# Tuning a nanobody against a YolD-like protein

The target is a YolD-like protein from Bacillaceae, possibly just one domain of it. Its binding site consists mainly of strands, with a few adjoining loop residues.

Target sequence: MKQLFPLHASIMVDSFDDIILDYEFSLVRLKENSIVCTYDQFVLEIQAESLHIKSMSSDRLHLHVQNLQFFNLTRKEKTV

Starting nanobody, 118 residues: QVQLVEYGGGSVQAGGYLRLSCVASGSLDDILYVGWYRQAPGKERELVASIFSSGSTKYADSVKGRFTISRDNAKNTVYLQMNSLKPEDTAVYYCAALPKSDLNSLYWGQGTQVTVSS

Predicted starting complex, target first:
């Protein structure tokens, strides 16, 4: 088994239908056609005609969307 | 559908402790994710702690080392143990759950008030 070097935040978008977060995330809001997560130093907002979670674990989120309408990363970093 | 009821809120002095309970309808074995969230007046809701069916947990930086999330499947209950409470922990605390059978809807409890005074 190959040793993986340190985990890093990545976002995979396949055919604009499948979106994969492969790093620690926090679920902030979920609706039928939108999701808001924190992801690394960012807030990720996704809106589509329809959206659902295909799979979810503590460090991986796989979304499927139909007709992606909005994909936004905004830096959240506010040092406490 | 999942119904959630929070218990254990109240008023406590700074440095004190409280334990919140989130009781789910049906079995926790059918729930992938439970999160404790809080909302203070005039602020946005924030994640406090979460637990996955795998047992993995996450904590907001502001509560690490003070709060502990845990689950008791026999009682269909997820707990939030809150130690070393501070006035800034004052908020309405909500539990939310994502069932394995419906990953498209986050189900929310009604909330319980936690007030921490100096």
């Amino acid at each position: 088994m190959k040793q993986l070097f340190p985990l890093h935040a990545s976002i995979m978008v396949d055919s604009f239908d499948d979106i994969i977060l492969d790093y620690e995330f926090s679920l902030v809001r979920l609706k039928e056609n939108s999701i808001v997560c924190t992801y690394d130093q960012f807030v990720l907002e996704i809106q589509a005609e329809s959206l659902h979670i295909k799979s979810m674990s503590s460090d991986r989120l796989h979304l499927h969307v139909q007709n992606l309408q909005f994909f936004n990363l905004t830096r959240k970093e506010k040092t406490v | 559908q999942v119904q959630l009821v929070e218990y254990g809120g109240g008023s406590v002095q700074a440095g004190g402790y409280l334990r919140l309970s989130c009781v789910a309808s049906g079995s926790l074995d059918d729930i992938l994710y439970v999160g404790w969230y809080r909302q203070a007046p005039g602020k946005e809701r924030e994640l406090v702690a979460s637990i996955f069916s795998s047992g993995s947990t996450k904590y907001a930086d502001s509560v690490k080392g003070r709060f502990t999330i845990s689950r008791d499947n026999a009682k269909n209950t997820v707990y939030l143990q809150m130690n070393s409470l501070k006035p800034e922990d004052t908020a309405v605390y909500y539990c939310a759950a994502l069932p394995k059978s419906d990953l498209n809807s986050l189900y929310w409890g009604q909330g319980t008030q936690v007030t921490v005074s100096s």

Residues are numbered sequentially along each chain, not by an antibody scheme. The site spans target residues Glu24 to Glu32 and part of the stretch from Leu51 to Ser58. The binder meets it with all three variable loops (CDR1, CDR2 and CDR3) and with framework residues Tyr37 and Leu47.

Every structure and binding outcome here is a computational estimate, and none has been measured. Each candidate mutates the working design, the best binder so far, and is compared with it.

## 1. What does Phe52→Gly do in CDR2?

The candidate is far less likely to bind, by the model. The binder's Phe52 lies against target Met56, Ser57 and Ser58, whereas with glycine no reliable complex emerges. Removing the whole side chain probably leaves that patch uncovered and loosens the loop.

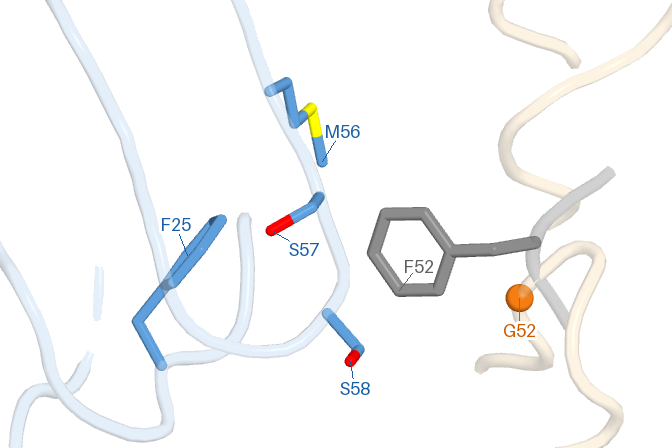
Phe52→Gly near target Met56, Ser57 and Ser58, with the old side chain gray, the new residue orange and target residues blue. Throughout, dashed lines are the polar contacts of just the one model drawn; the description keeps to bonds found in a majority of the models.

## 2. How does Phe52→Glu/Leu98→Asn/Ser105→Ala fare?

It underperforms badly in silico, and the model cannot place it with confidence. Binder Phe52 and CDR3's Leu98 both rest on target Met56, while Ser105 only grazes target Leu30. Two polar replacements beside a greasy methionine are plausible culprits, but the three mutations cannot be judged separately.

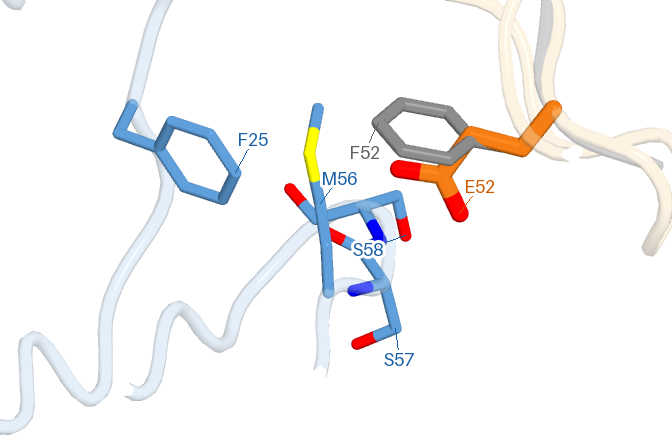
Phe52→Glu laid onto the earlier pose, beside target Met56, Ser57 and Ser58.

## 3. What follows from Ser105→Pro in CDR3?

The calculation finds little difference, so the working design stays. Proline, like serine, just brushes target Leu30. Elsewhere, binder Lys58 gains a salt bridge to target Glu24 and contact with Phe25, and binder Asn104 hydrogen-bonds to the backbone of target Leu51. New contacts alone do not guarantee a gain.

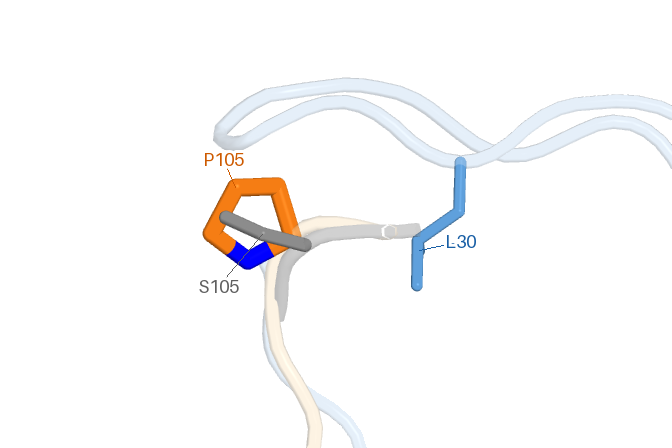
Ser105→Pro next to target Leu30.

## 4. Does Asp102→Lys matter in CDR3?

This charge reversal is predicted to stabilize the complex, and it enters the working design. Neither side chain touches the target steadily, but nearby binder residues engage more closely. Leu103 gains a backbone-to-backbone hydrogen bond with target Ile53, while Leu106 gains one with target Leu30 and also meets Arg29. The benefit seems indirect, perhaps through the loop's shape or overall charge.

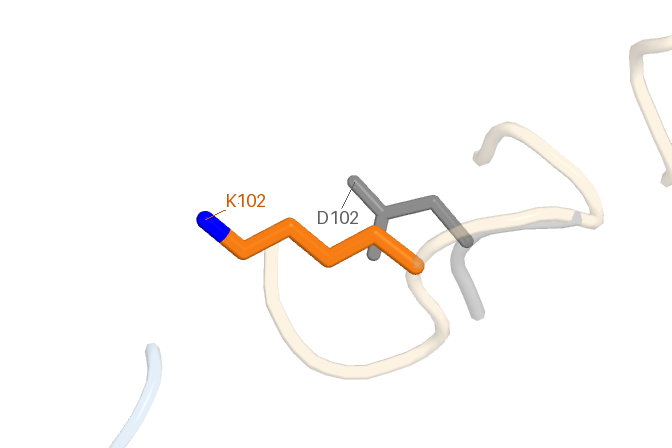
Asp102→Lys, with no target residue close enough to be drawn.

## 5. What happens with Tyr33→Ser/Phe52→Leu/Asn104→Asp?

The calculation strongly disfavors the trio and finds no dependable pose. In the working design, CDR1's Tyr33 covers target Leu27 and Met56, and Phe52 covers target Met56 through Ser58. Binder Asn104 contacts target His52 and Glu32, pairing backbones with the latter. Serine gives up a broad ring and aspartate could repel Glu32, though no single cause is isolated.

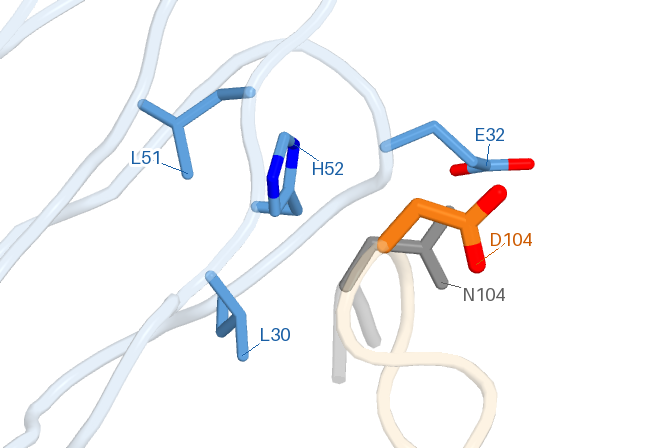
Asn104→Asp among target Leu30, Glu32, Leu51 and His52.

## 6. Where does Leu32→Val/Leu106→Glu lead?

It leads to a large predicted destabilization, with no trustworthy binding arrangement. CDR1's Leu32 touches target Met56, and binder Leu106 lies across target Leu27, Arg29 and Leu30. Valine has less reach, and glutamate puts a charge beside two leucines, so either could contribute.

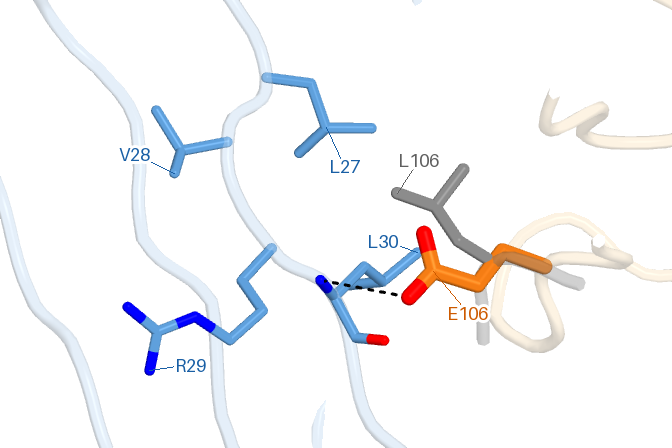
Leu106→Glu alongside target Leu27 through Leu30.

## 7. What is the effect of Leu103→His in CDR3?

By the model, binding becomes much less likely. Leucine both nestles against target Ile53 and hydrogen-bonds to its backbone, whereas histidine only skims target His52 and Ile53. Binder Leu106 also loses touch with target Arg29. A polar ring appears to be a poor partner for isoleucine's hydrocarbon side chain.

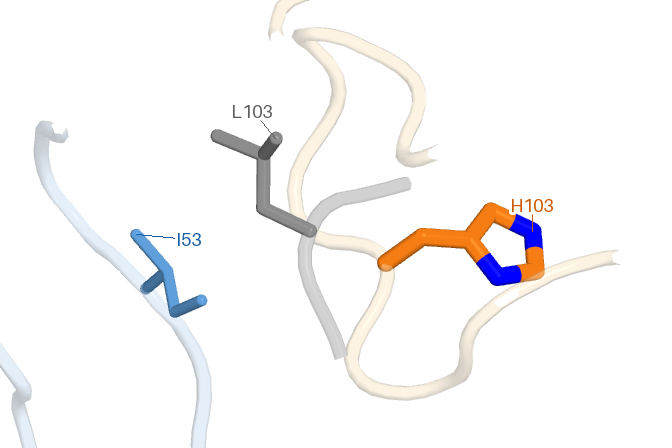
Leu103→His beside target Ile53.

## 8. How does Leu106→Trp compare?

It underperforms the working design in silico. Tryptophan still meets target Leu27 and Leu30, but loses the Arg29 contact and the backbone bond to Leu30. The backbone pairings of binder Leu103 and Asn104 also disappear, despite some new contacts with target Ile53, Ser55 and Met56. The bulky ring probably pushes CDR3 out of alignment.

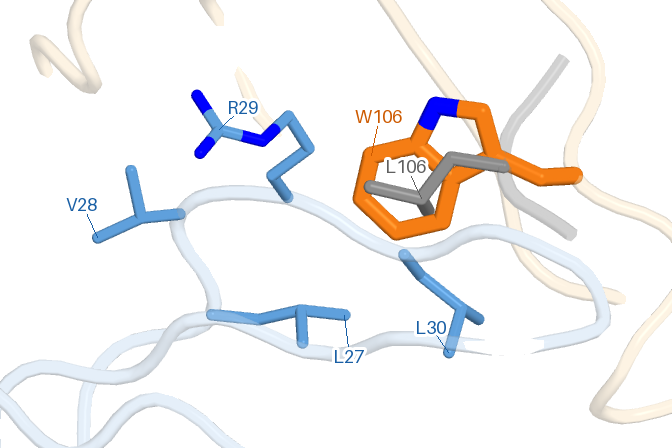
Leu106→Trp alongside target Leu27 through Leu30.

## 9. What does Lys58→Tyr bring to CDR2?

The mutation is heavily disfavored by the calculation. Binder Lys58 hydrogen-bonds to the backbones of target Phe25 and Ser58. With tyrosine, the nanobody docks differently and the new ring lands on target His52. This suggests that a flexible, positively charged hydrogen-bond donor helps hold the original orientation.

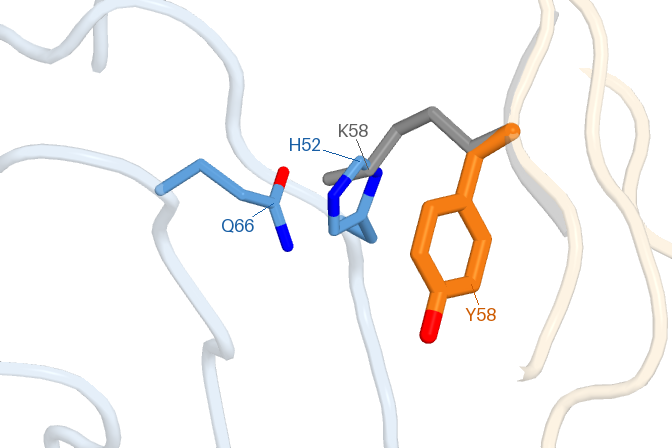
Lys58→Tyr with target His52 and Gln66, the old binder laid onto the new pose.

## 10. What comes of Phe52→Leu/Lys58→Arg/Ser105→Glu?

The candidate outperforms the working design in silico and replaces it. Binder Arg58 keeps lysine's hydrogen bonds and adds a salt bridge to target Glu24. Glu105 rests against target Lys31, which serine hardly reached, while Leu52 retains only the contact with target Ser57. Complementary charges may explain the gain, although the credit belongs to the set. Phe52→Leu also appears in candidate 5, so its effect cannot be read from that result alone.

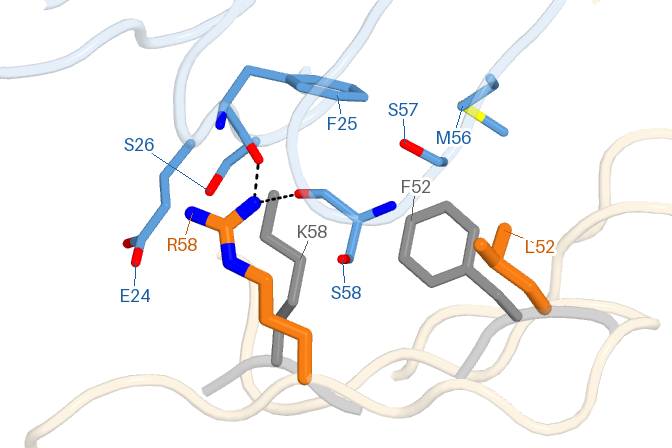
Lys58→Arg and Phe52→Leu near target Glu24 through Ser26 and Met56 through Ser58.

## 11. Does Leu103→Met change anything?

Predicted binding is essentially unchanged, and leucine stays. Methionine preserves both the side-chain contact and the backbone bond with target Ile53. Another flexible, nonpolar residue of similar size seems able to do the same job.

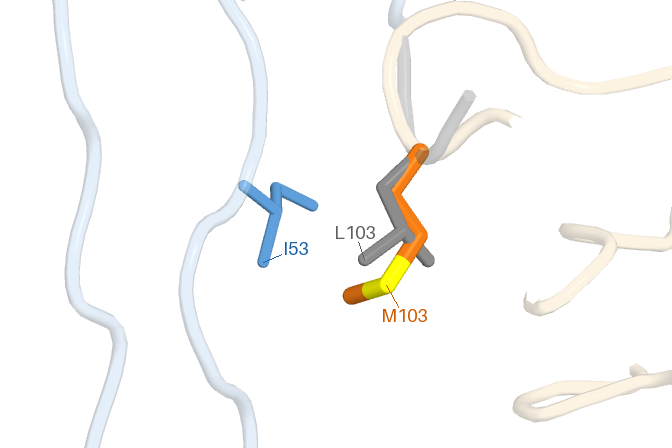
Leu103→Met beside target Ile53.

## 12. What does the model make of Leu32→Met/Glu105→Arg?

It rates this candidate more likely to bind, and both mutations are carried forward. Binder Met32 touches target Met56, as leucine did. Arg105 keeps the contact with target Lys31 and adds a salt bridge to target Glu32. Binder Leu52 now reaches target Met56, and Arg58 trades its hydrogen bond to target Ser58 for one to Ser26. The new charge pair is an appealing explanation, but neither mutation is tested alone.

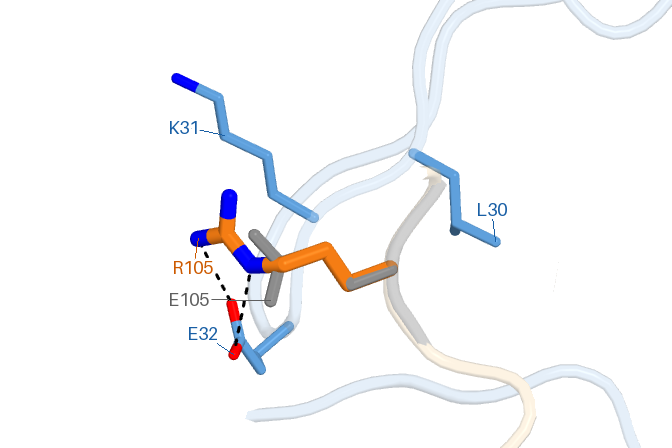
Glu105→Arg near target Leu30, Lys31 and Glu32.

## 13. How does Tyr33→Glu/Leu103→Lys turn out?

The pair is predicted to destabilize the complex severely, leaving no convincing pose. Binder Tyr33 covers target Leu27 and Met56, and Leu103 sits on target Ile53. Both mutations bring charges to nonpolar surfaces, where shedding water is likely to be costly.

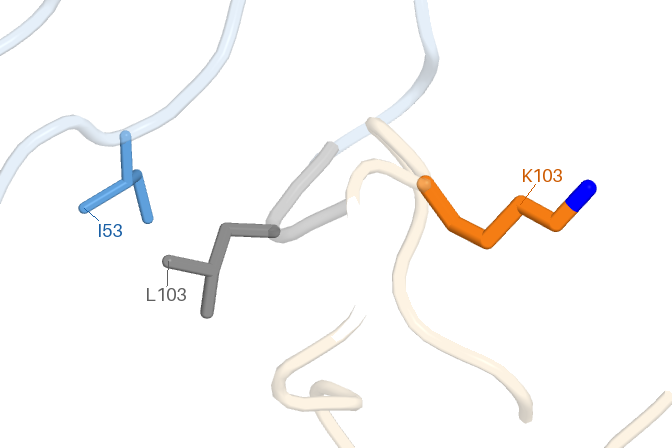
Leu103→Lys laid onto the earlier pose, beside target Ile53.

## 14. What about Tyr33→Arg on its own?

It falls far short in silico, again without a credible complex. This time the loss belongs to binder position 33 alone. Despite its length, charged arginine apparently cannot stand in for a broad aromatic ring over target Leu27 and Met56.

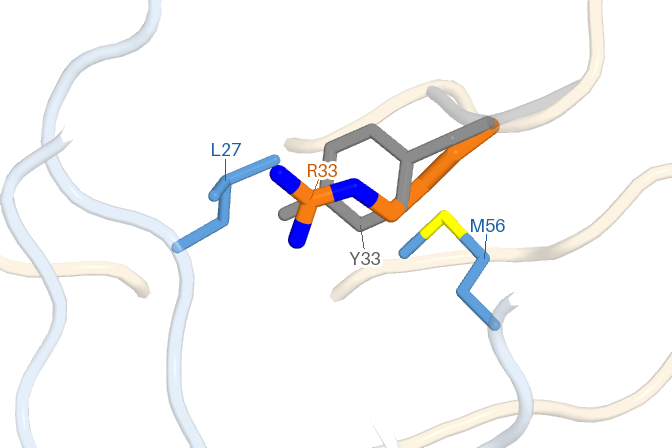
Tyr33→Arg laid onto the earlier pose, near target Leu27 and Met56.

## 15. What results from Leu103→Phe/Arg105→Met?

The calculation disfavors it by a wide margin. Binder Phe103 keeps both of leucine's interactions with target Ile53, but Met105 only grazes target Leu30 and Lys31, and the salt bridge to Glu32 is gone. That is the visible loss, although the larger ring may carry a cost that the contacts do not show.

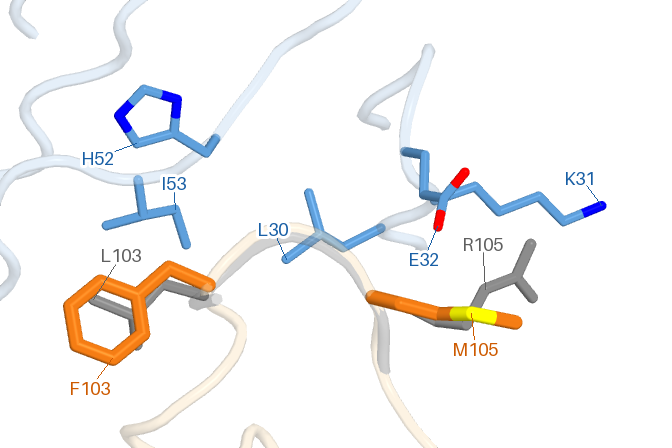
Leu103→Phe and Arg105→Met near target Leu30 through Glu32, His52 and Ile53.

## 16. How does Tyr33→Met/Arg58→Lys/Leu106→Tyr perform?

Binding is far less likely, by the model, and the pose becomes uncertain. The mutations remove the binder's ring over target Leu27 and Met56, shorten its reach toward Glu24 through Ser26, and add bulk beside Leu30. Lysine serves at position 58 in earlier working designs, so suspicion falls more on the other two.

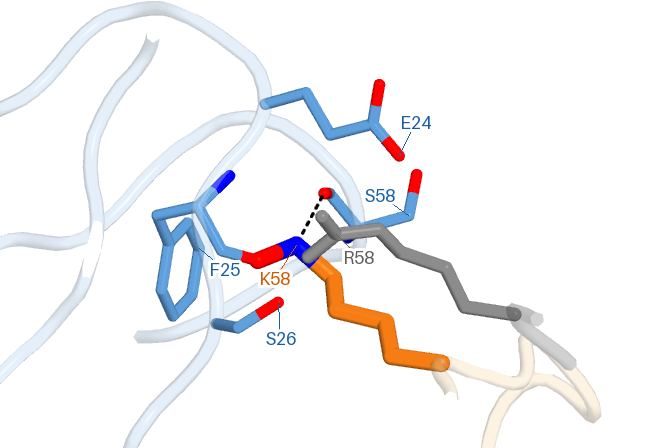
Arg58→Lys near target Glu24, Phe25, Ser26 and Ser58.

## 17. What do we get from Arg58→Ile/Arg105→Thr?

This candidate underperforms in silico. Binder Ile58 touches only target Ser58, giving up the hydrogen bonds to Phe25 and Ser26. Thr105 skims target Leu30 through Glu32 without a salt bridge. Short, neutral side chains seem unable to replace the arginines' polar contacts.

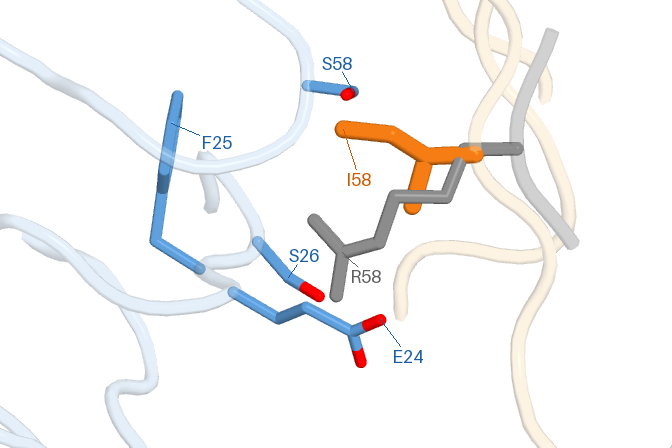
Arg58→Ile near target Glu24, Phe25, Ser26 and Ser58.

## 18. What is the outcome of Arg58→Phe/Leu103→Val/Asn104→Tyr?

The complex is predicted to be much less stable, and no pose is well supported. In the binder, phenylalanine cannot make Arg58's side-chain hydrogen bonds, valine has less reach toward target Ile53, and tyrosine may crowd target Glu32 and His52. Their individual shares remain unknown.

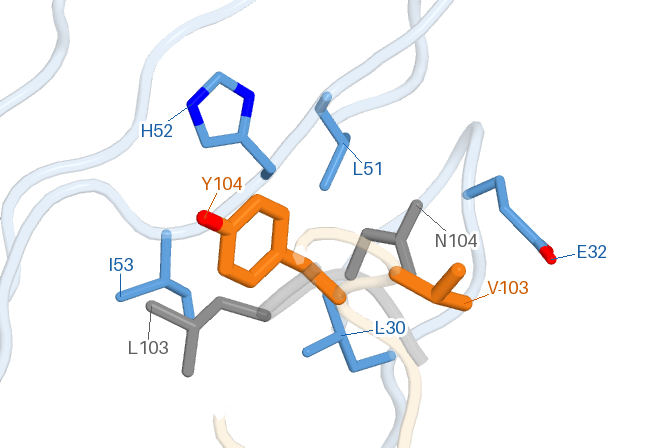
Asn104→Tyr and Leu103→Val laid onto the earlier pose, among target Leu30, Glu32 and Leu51 through Ile53.

## The resulting design

Candidate 12 is the best overall. It has a confidently modelled interface and far outperforms the starting nanobody in silico, carrying Leu32→Met/Phe52→Leu/Lys58→Arg/Asp102→Lys/Ser105→Arg.

Final sequence: QVQLVEYGGGSVQAGGYLRLSCVASGSLDDIMYVGWYRQAPGKERELVASILSSGSTRYADSVKGRFTISRDNAKNTVYLQMNSLKPEDTAVYYCAALPKSKLNRLYWGQGTQVTVSS

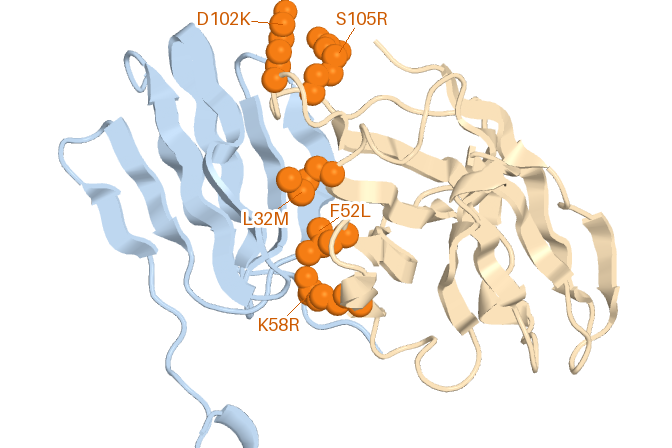
The final complex, with the target pale blue, the binder pale orange and side chains that differ from the start as orange spheres.

## What this target wants from a binder

The predictions favor nonpolar cover over target Leu27 and Met56. Binder Tyr33 spans both, and every candidate replacing it fares much worse. Methionine or leucine at binder position 32 and leucine or phenylalanine at 52 complete the cover. Framework Tyr37 and Leu47 contact target Leu27 and Ser26 respectively, though neither is varied.

In CDR3, the calculations favor backbone pairing of binder positions 103, 104 and 106 with target Ile53, Glu32 and Leu30. That goes with leucine or methionine at 103, asparagine at 104 and leucine at 106. Lysine is preferred to aspartate at 102, even without steady contact.

At the polar edges, the best predicted design places Arg58 by target Glu24 through Ser26 and Arg105 by target Glu32, each introduced alongside other mutations. The model argues against charges on the nonpolar patches, glycine at binder position 52, histidine at 103, and bulky rings at 58 or 106.